Researcher: A histidine catches my eye first. It sits on a helix of the target, in the middle of the patch that our nanobody covers, with a greasy leucine from the binder resting against it. The target is a zinc finger CHC2-type domain-containing protein from Acidovorax carolinensis. Here are the two starting sequences, both numbered straight along the chain, so antibody numbering schemes don't apply.
Target: MAFDRNQLPHPEDYYRDCGLRLEGQGKWRKTCCSFCDYHTMRINVKTGAYVCTDCDASGESILDHHMELTGADEVQAAKGLGAWWHAPGASSARLEVRHGL
Starting nanobody: QVQLQESGGGLVQAGGSLRLSCAVSGIDENPNLMYWYRQAPGKQRELVAIIFLSGKANYADSAKGRFTISRDNTKNTVYLQMDNLKPEDTAVYYCNAILKRNSYWGQGTQVTVSS

Computed backbone of the complex, before any changes:
């Protein structure tokens, strides 16, 4: 899979675009859970990580959140977030997924 | 019961325009996300455009510069303005609405672009 994670929106902007009201200060913010409506989701505005202590939804990035919310696979979720990068001949070219490995 | 009703498809000559609409009924709140997808014969369904509750939009490369997605949250309706249509745009176009983990689909509307 080849897409450019640098084209993902900033996590804070993404969550606000989804209609979430982010409360608090610092890197971890409190909001209504996207999935269960209890006010029990924490999101990290630097990494995009999320966790809900009520319904146990969690992920490490806005891409994970978008996949969970929409049911899309990683490619379709990345396209929806505007991070799709299409290299000519992708099946014959080597592309690295940059995850901070 | 949530229902999505697509309209505005049809036959158009290359270079022409169409405006698709998708009205969402049966819910009292706006969907978090609205999509247009399309599926041409013998191909997999592909994303065309997405619009967020805020009105922010993203487009597939094939749609950029020619298609515009918009939404009217007072009517729970999403639109796809398609300009400079090409034969390659021929497909069934599907509306998709996401509200919390629930995904709702319309029946699709045929768009046929003749050369």
């Amino acid at each position: 899979m080849a897409f450019d994670r640098n084209q993902l929106p900033h996590p804070e902007d993404y969550y606000r675009d989804c209609g979430l009201r982010l409360e608090g200060q610092g890197k971890w913010r409190k909001t209504c859970c996207s999935f269960c409506d209890y006010h029990t989701m924490r999101i990290n505005v630097k990494t995009g990580a999320y966790v809900c202590t009520d319904c146990d939804a969690s992920g490490e990035s806005i891409l994970d959140h978008h996949m969970e919310l929409t049911g899309a696979d990683e490619v379709q979720a990345a396209k929806g977030l505007g991070a799709w990068w299409h290299a000519p001949g992708a099946s014959s070219a080597r592309l690295e997924v940059r995850h901070g490995l | 019961q949530v229902q999505l009703q697509e309209s505005g498809g049809g036959l158009v000559q290359a270079g022409g325009s169409l405006r698709l609409s998708c009205a969402v009924s049966g819910i009292d709140e706006n969907p978090n996300l609205m999509y247009w997808y399309r599926q041409a014969p013998g191909k997999q369904r592909e994303l065309v455009a997405i619009i967020f509750l805020s009105g922010k939009a993203n487009y597939a490369d094939s749609a950029k510069g020619r298609f515009t997605i918009s939404r009217d949250n007072t009517k729970n309706t999403v639109y796809l303005q398609m300009d400079n249509l090409k034969p390659e745009d021929t497909a069934v176009y599907y509306c998709n609405a996401i509200l919390k983990r629930n995904s709702y689909w319309g029946q699709g509307t045929q768009v046929t672009v003749s050369s």
That histidine is H66. What else does the binder touch?

Modeller: In CDR1, L33 lies on the target's H66 and L69, and N32 hydrogen-bonds to the backbone of C18. In CDR2, F52 sits among the target's Y14, D17, C18, H66 and L81, while L53 and S54 pair backbone to backbone with D17. In CDR3, I98 covers the target's L69 and T70, K100 forms a salt bridge with D37, and R101 forms one with E68. All of this is computed: the complexes are predicted structures, the verdicts on binding are read from those predictions, and nothing has been measured.

Researcher: Then the starting design is the incumbent. The first change is N32R in CDR1. The asparagine's side chain holds the backbone of the target's C18. What does arginine do?

Modeller: Predicted binding is unchanged, so the incumbent stays. R32 makes the same kind of hydrogen bond to the backbone of C18. Both side chains are polar, which probably lets one stand in for the other.

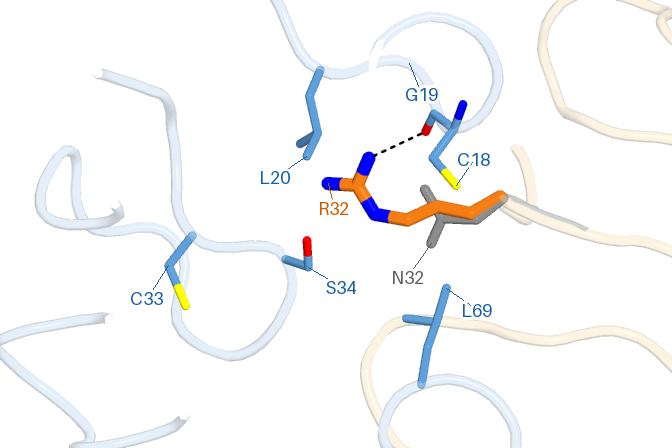
Close-up of N32R, with the old side chain gray, the new one orange and target residues including C18 and L69 blue. In every panel, a dashed line is a polar contact in that particular model; the text goes by what most predictions agree on, which may be fewer bonds.

Researcher: Now Y35W, also in CDR1. The tyrosine makes only slight contact with the target's H66 and T70. How does a tryptophan fare there?

Modeller: The change is predicted to weaken binding, and the starting design remains the incumbent. W35 does settle against the target's T70, and elsewhere K56 gains a salt bridge with D17 and N58 gains contact with G80. Those gains don't explain the result. One possible cost is that tryptophan is bulkier and lacks tyrosine's hydroxyl.

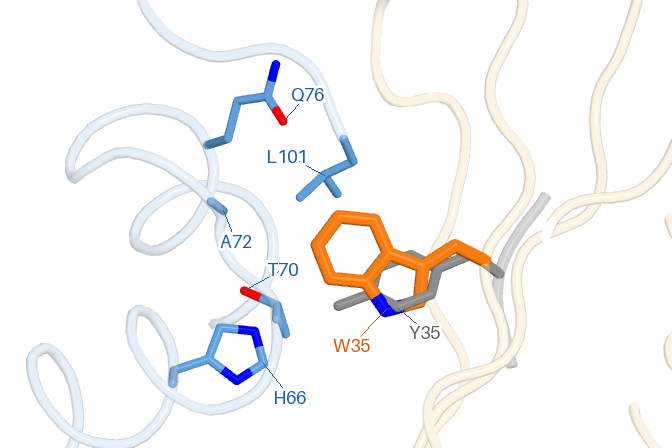
Close-up of Y35W beside target residues including H66 and T70.

Researcher: On to CDR3 and R101L. The arginine lies along the target's F35 and forms a salt bridge with E68. What if it becomes leucine?

Modeller: That is expected to hurt, and the incumbent is kept. The model finds no reliable placement for the variant, so there are no new contacts to read. Leucine has no charge to offer E68, and losing that pairing is the likely reason.

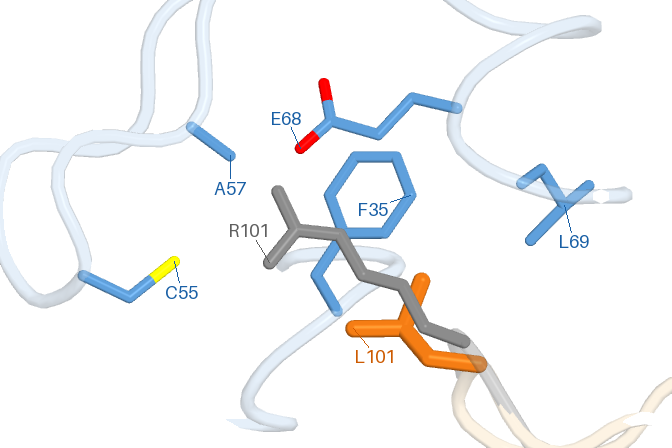
Close-up of R101L near the target's F35 and E68.

Researcher: Next, I98M, in the same loop. The isoleucine covers the target's L69 and T70, and methionine is greasy too.

Modeller: Even so, the change is computed to be unfavorable, and the starting design is still the incumbent. Again the model gives no placement worth trusting, so the contacts can't say why. Being hydrophobic is evidently not enough for the prediction here.

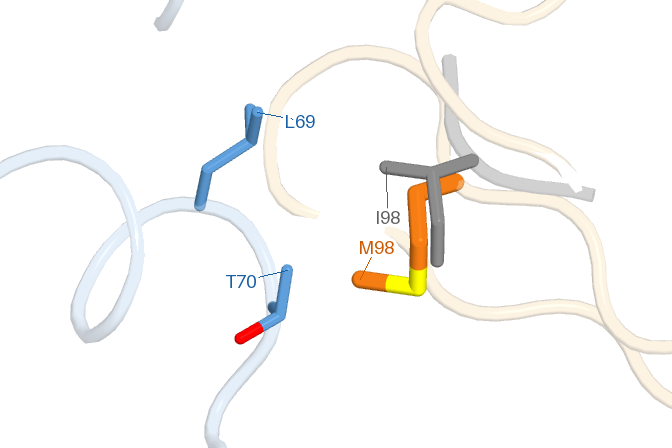
Close-up of I98M at the target's L69 and T70.

Researcher: What about K100E? The lysine in CDR3 touches the target's D37 and forms a salt bridge with it.

Modeller: Predicted binding is greatly reduced, and the incumbent doesn't move. No dependable pose emerges for E100. The likely reason is charge: glutamate puts a negative group where the target already has one, so attraction turns into repulsion.

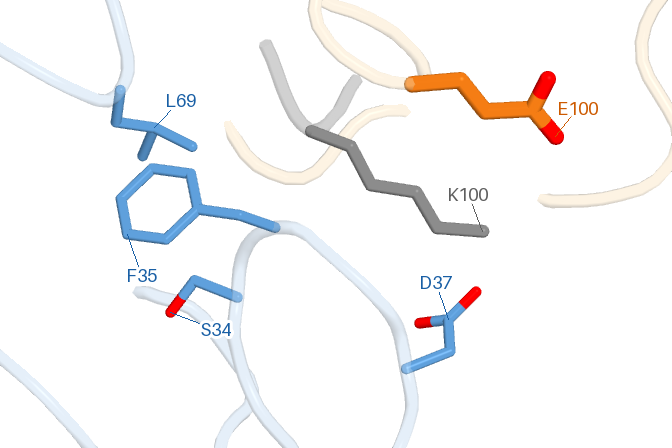
Close-up of K100E, laid onto the earlier design's pose, near the target's D37 and F35.

Researcher: Back to CDR1 with N32I, still on the starting design. N32 has its hydrogen bond to the backbone of the target's C18, and isoleucine's side chain can't make one.

Modeller: This change is predicted to strengthen binding, so the design carrying N32I becomes the incumbent. I32 gives up the hydrogen bond and instead lies against the target's C18 and L69. A greasy side chain probably suits this greasy spot better than a polar one.

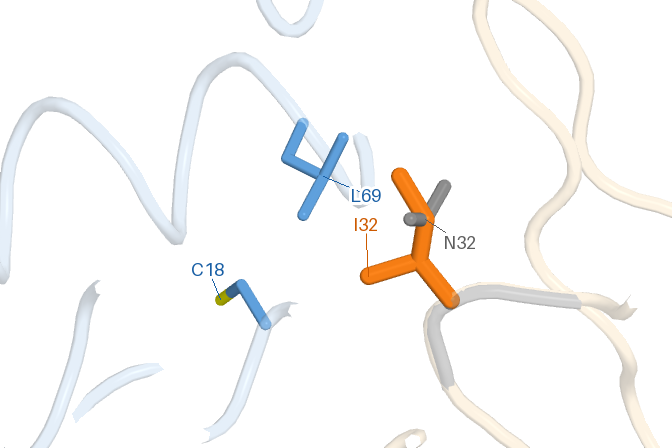
Close-up of N32I with the target's C18 and L69.

Researcher: So I32 is now the residue to vary, and I32L moves to a side chain of the same size and greasiness. The isoleucine touches the target's C18 and L69.

Modeller: Predicted binding is reduced, and the incumbent keeps I32. L32 still reaches the target's L69 but loses C18. Nearby, L53 loses its backbone pairing with D17, while Y35 gains contact with T70. The lost contacts are a plausible cause, since the two side chains differ only in shape.

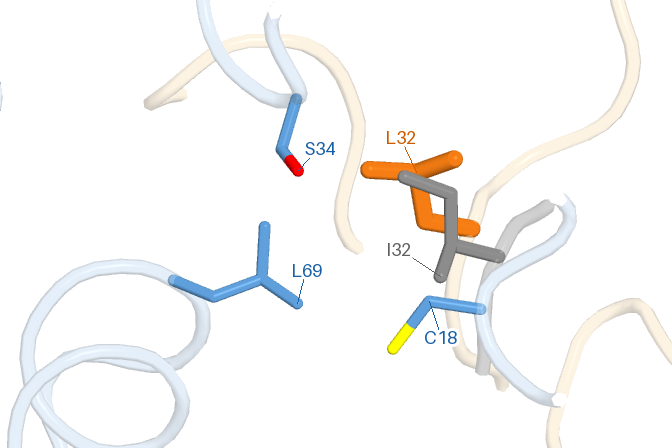
Close-up of I32L near the target's C18, S34 and L69.

Researcher: One position along is L33W. In the incumbent, L33 rests on the target's H66. What does the much larger aromatic ring do?

Modeller: It is predicted to be harmful, and the incumbent stays put. Yet W33 touches more of the target than leucine does: Y14, C18, H66, L69 and T70. In exchange, I32 loses its contact with L69. Perhaps the bulk of tryptophan crowds its neighbor, but the contacts alone don't settle it.

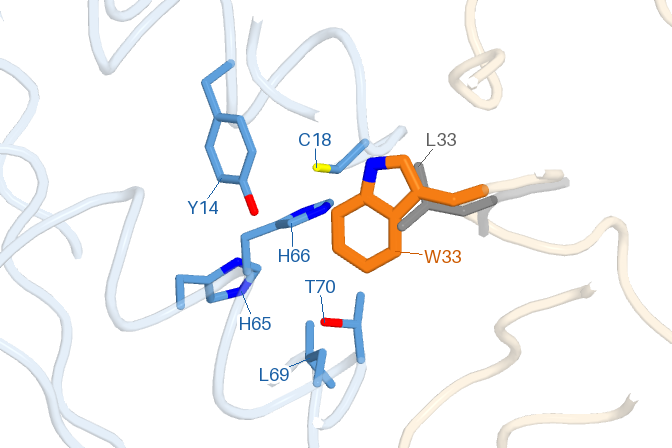
Close-up of L33W among target residues including Y14, H66 and L69.

Researcher: Then S54Y in CDR2. S54 pairs with the target's D17 through its backbone, and its side chain also hydrogen-bonds to D17.

Modeller: The change is expected to hurt, so the incumbent is retained. Y54 loses both hydrogen bonds to D17 and lies on the target's G19 instead. L53 also loses its contact with C18, although Y35 picks up T70. Tyrosine has a hydroxyl as serine does, so size is the likelier problem.

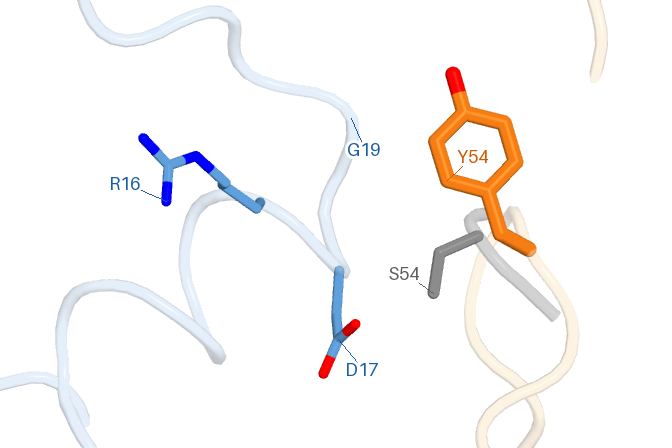
Close-up of S54Y near the target's R16, D17 and G19.

Researcher: Another change at position 32 is I32Y, which adds an aromatic ring and a hydroxyl. The isoleucine still covers the target's C18 and L69.

Modeller: Predicted binding is weaker, and I32 remains in the incumbent. Y32 keeps the target's L69 but trades C18 for S34, while Y35 gains contact with T70. As with leucine, contact with C18 disappears, which may be what costs the design. Tyrosine is also larger and more polar.

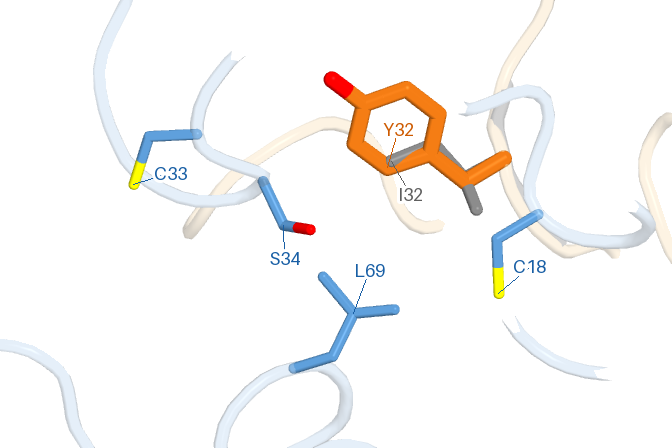
Close-up of I32Y with the target's C18, S34 and L69.

Researcher: Now F52L in CDR2. In the incumbent, the phenylalanine sits against the target's Y14, D17, C18 and L81.

Modeller: That is computed to be unfavorable, and the incumbent holds. L52 touches only D17 of that group. Small gains appear elsewhere, with I32 reaching the target's S34 and K100 reaching F35. Leucine is smaller and has no flat ring, so it probably fills the pocket less well.

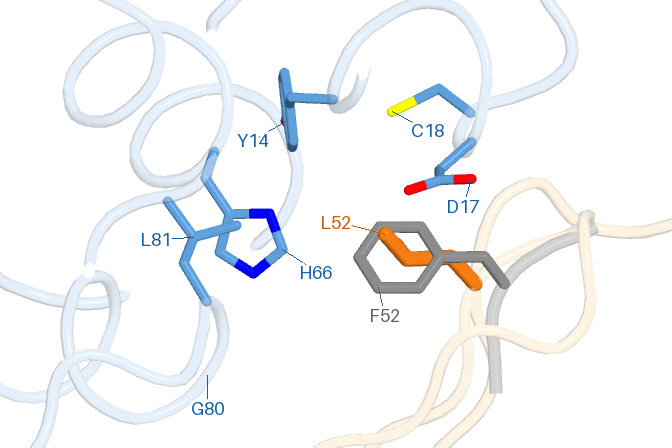
Close-up of F52L among target residues including Y14, D17, C18 and L81.

Researcher: And its neighbor, L53T? L53 pairs backbone to backbone with the target's D17, and its side chain lies on C18.

Modeller: The change is predicted to weaken binding, leaving the incumbent as it is. On paper T53 looks well connected. It keeps the backbone pairing with D17, hydrogen-bonds to the backbone of C18 and touches G19, and K100 gains a hydrogen bond to the backbone of the target's C36. What goes missing is the greasy contact with C18, and threonine, being smaller and more polar, is probably a poor substitute for it.

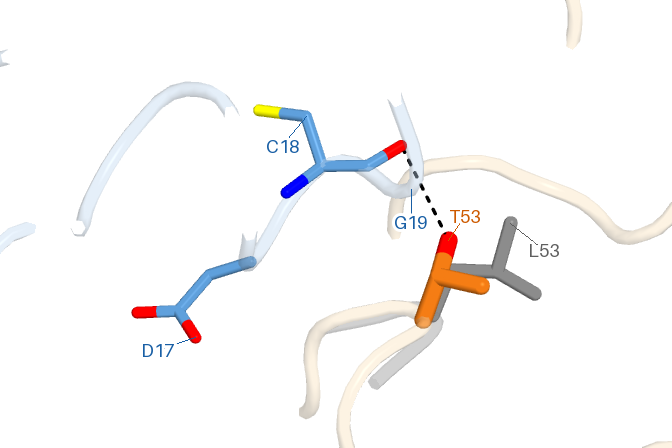
Close-up of L53T with the target's D17, C18 and G19.

Researcher: K100N takes us back to CDR3. The lysine holds its salt bridge with the target's D37, and asparagine is polar but neutral.

Modeller: Predicted binding is reduced, so K100 stays in the incumbent. N100 has only a faint contact with D37, while Y35 gains one with T70. Without a positive charge there is no salt bridge, which is the likely reason.

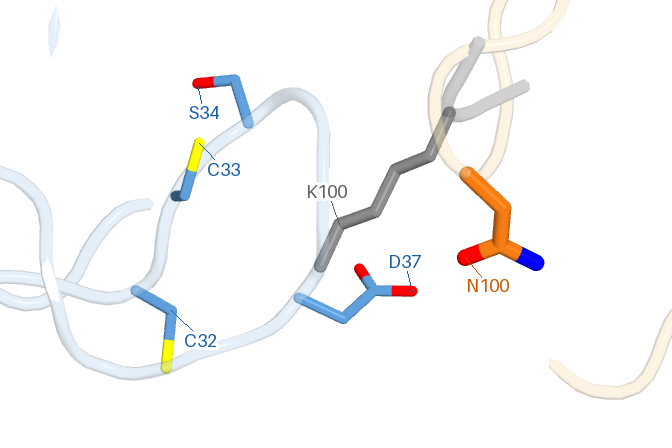
Close-up of K100N near target residues including S34 and D37.

Researcher: Position 33 again, this time L33V, which trims the side chain. L33 rests on the target's H66 in the incumbent.

Modeller: This one is predicted to be helpful. The incumbent now carries N32I+L33V. Oddly, V33 makes only light contact with the target's H66 and L69, so the contacts don't account for the gain. The smaller side chain may simply fit more easily.

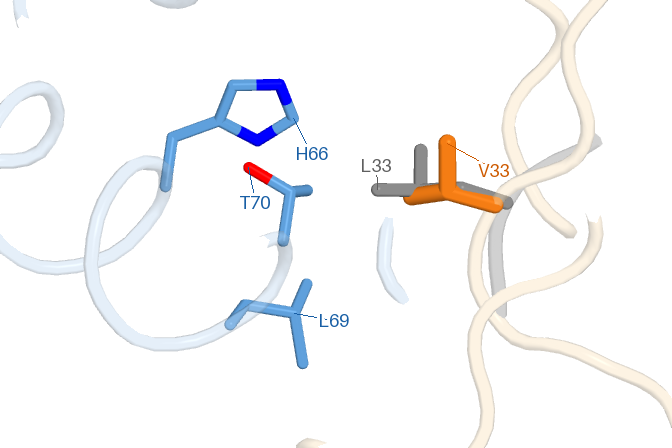
Close-up of L33V with the target's H66, L69 and T70.

Researcher: What about D28T, at the start of CDR1? The aspartate has no steady contact with the target.

Modeller: The change is computed to be harmless: predicted binding is about the same, and the incumbent is unaltered. T28 has no steady contact with the target either. A position this far from the interface probably has little say in binding.

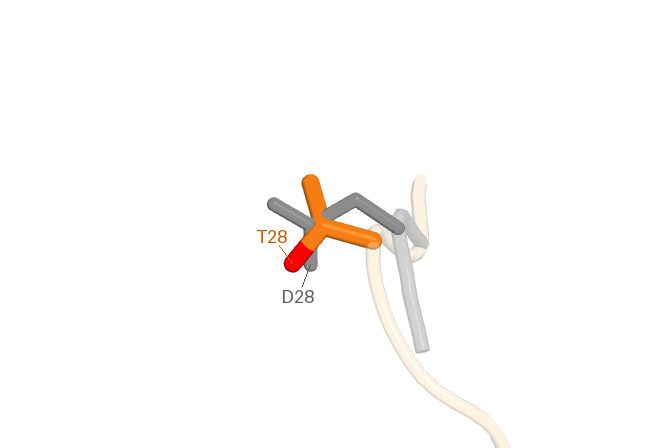
Close-up of D28T, where no target residue is close enough to be drawn.

Researcher: Then I98W, in CDR3. The isoleucine covers the target's L69 and T70, and tryptophan offers a much larger greasy surface.

Modeller: It is expected to hurt, and I98 is kept in the incumbent. W98 touches the target's T70 and G71 but no longer L69. Meanwhile V33 settles on H66, and Y35 gains a hydrogen bond to H66. Those gains evidently don't rescue the prediction. Tryptophan may be too big to sit where isoleucine does.

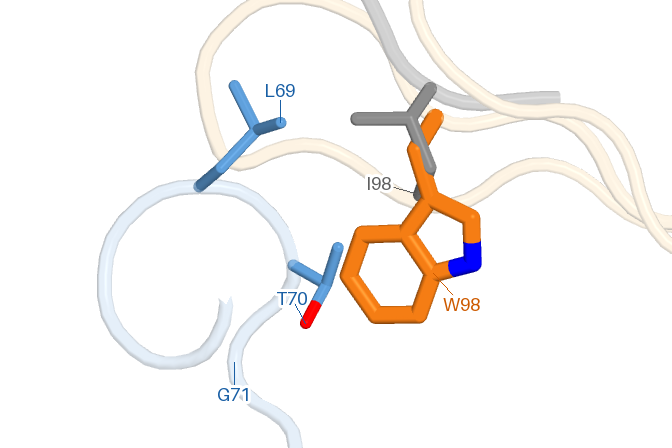
Close-up of I98W with the target's L69, T70 and G71.

Researcher: In CDR2 there is I50V, another trim. I50 lies on the target's G80.

Modeller: Predicted binding is improved, and the incumbent becomes the design with N32I+L33V+I50V. V50 still lies on G80. Beyond it, V33 now rests on the target's H66 and Y35 hydrogen-bonds to H66. The smaller valine may give its neighbors room, though I98W shows the same two gains with a poorer prediction, so they can't be the whole story.

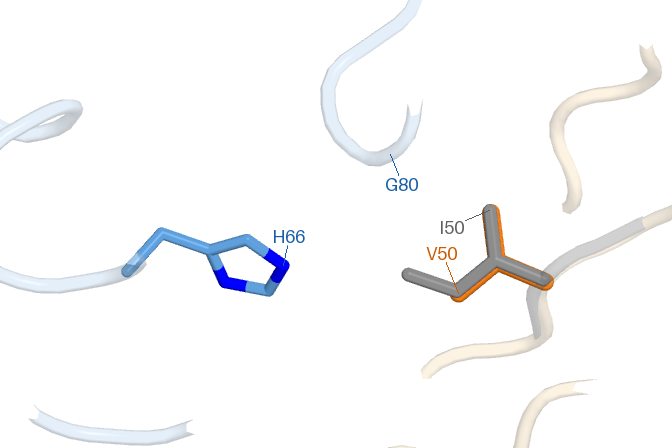
Close-up of I50V with the target's H66 and G80.

Researcher: Position 52 once more, with F52N. The phenylalanine now touches the target's Y14, D17, C18 and H66.

Modeller: Predicted binding falls sharply, and the incumbent keeps its phenylalanine. The model can't place the variant with any confidence, so no new contacts can be described. Asparagine is small and polar, a likely mismatch for a spot that an aromatic ring fills.

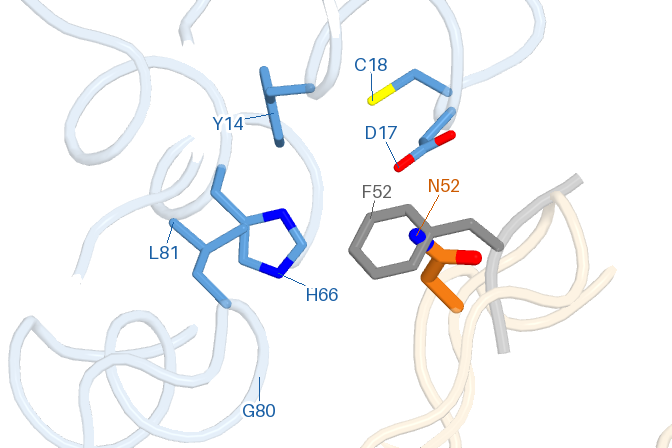
Close-up of F52N among target residues including Y14, D17, C18 and H66.

Researcher: And I98E? In the incumbent, I98 still covers the target's L69 and T70.

Modeller: The change is predicted to be harmful, so the incumbent is unchanged. E98 keeps the target's T70 but loses L69. A charged side chain is probably a poor partner for a leucine.

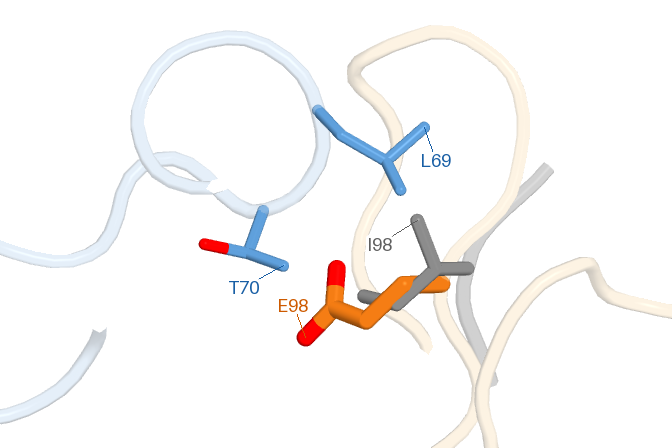
Close-up of I98E with the target's L69 and T70.

Researcher: Which design comes out on top overall?

Modeller: The one carrying N32I+L33V+I50V, whose predicted binding is far better than the starting design's. Its interface is modelled with confidence, and K100 now also reaches the target's S34, F35 and C36 while keeping its salt bridge with D37. Whether it binds in reality is unknown.
Best design: QVQLQESGGGLVQAGGSLRLSCAVSGIDENPIVMYWYRQAPGKQRELVAVIFLSGKANYADSAKGRFTISRDNTKNTVYLQMDNLKPEDTAVYYCNAILKRNSYWGQGTQVTVSS

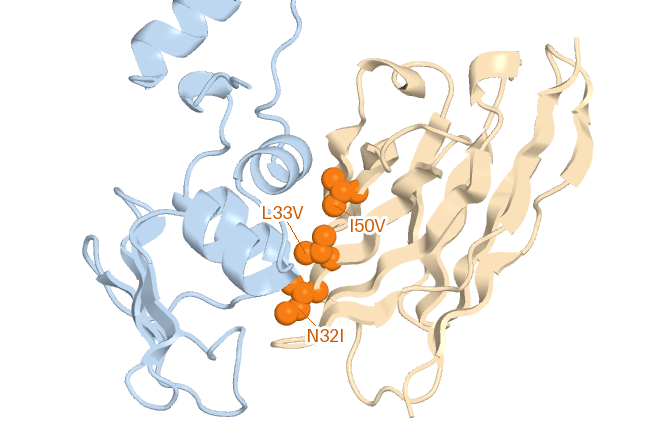
The whole final complex, with the target pale blue, the binder pale orange and the side chains that differ from the start shown as orange spheres.

Researcher: So what does this target want from a binder?

Modeller: The predictions favor a greasy center with charges at one edge. At the center are the target's C18, H66 and L69. Position 32 favors isoleucine: asparagine and arginine score lower despite their hydrogen bond to C18, and leucine and tyrosine lose contact with C18. Position 33 favors a small greasy side chain, with valine ahead of leucine and tryptophan behind both. Position 50 favors valine over isoleucine against G80.

Position 52 wants an aromatic ring. Leucine is predicted to be worse, and polar asparagine much worse. At 53, leucine is preferred to threonine, and at 54 the small serine, which holds D17, is preferred to tyrosine. Position 98 wants isoleucine specifically, since methionine, tryptophan and glutamate are all predicted to weaken binding. Tyrosine is the better choice at 35, where only tryptophan has been tried.

At the charged edge, the binder needs a positive charge at 100 to meet the target's D37. Neutral asparagine is predicted to hurt, and negative glutamate to hurt badly. Arginine at 101 pairs with E68, and leucine is a poor replacement.

What to avoid, then, is bulk at 33, 54 and 98, polar groups at 52, and lost or reversed charge at 100. It is also unwise to judge a change by how much it touches: W33 gains contacts and is predicted to be worse, while V33 at first touches little and is predicted to be better.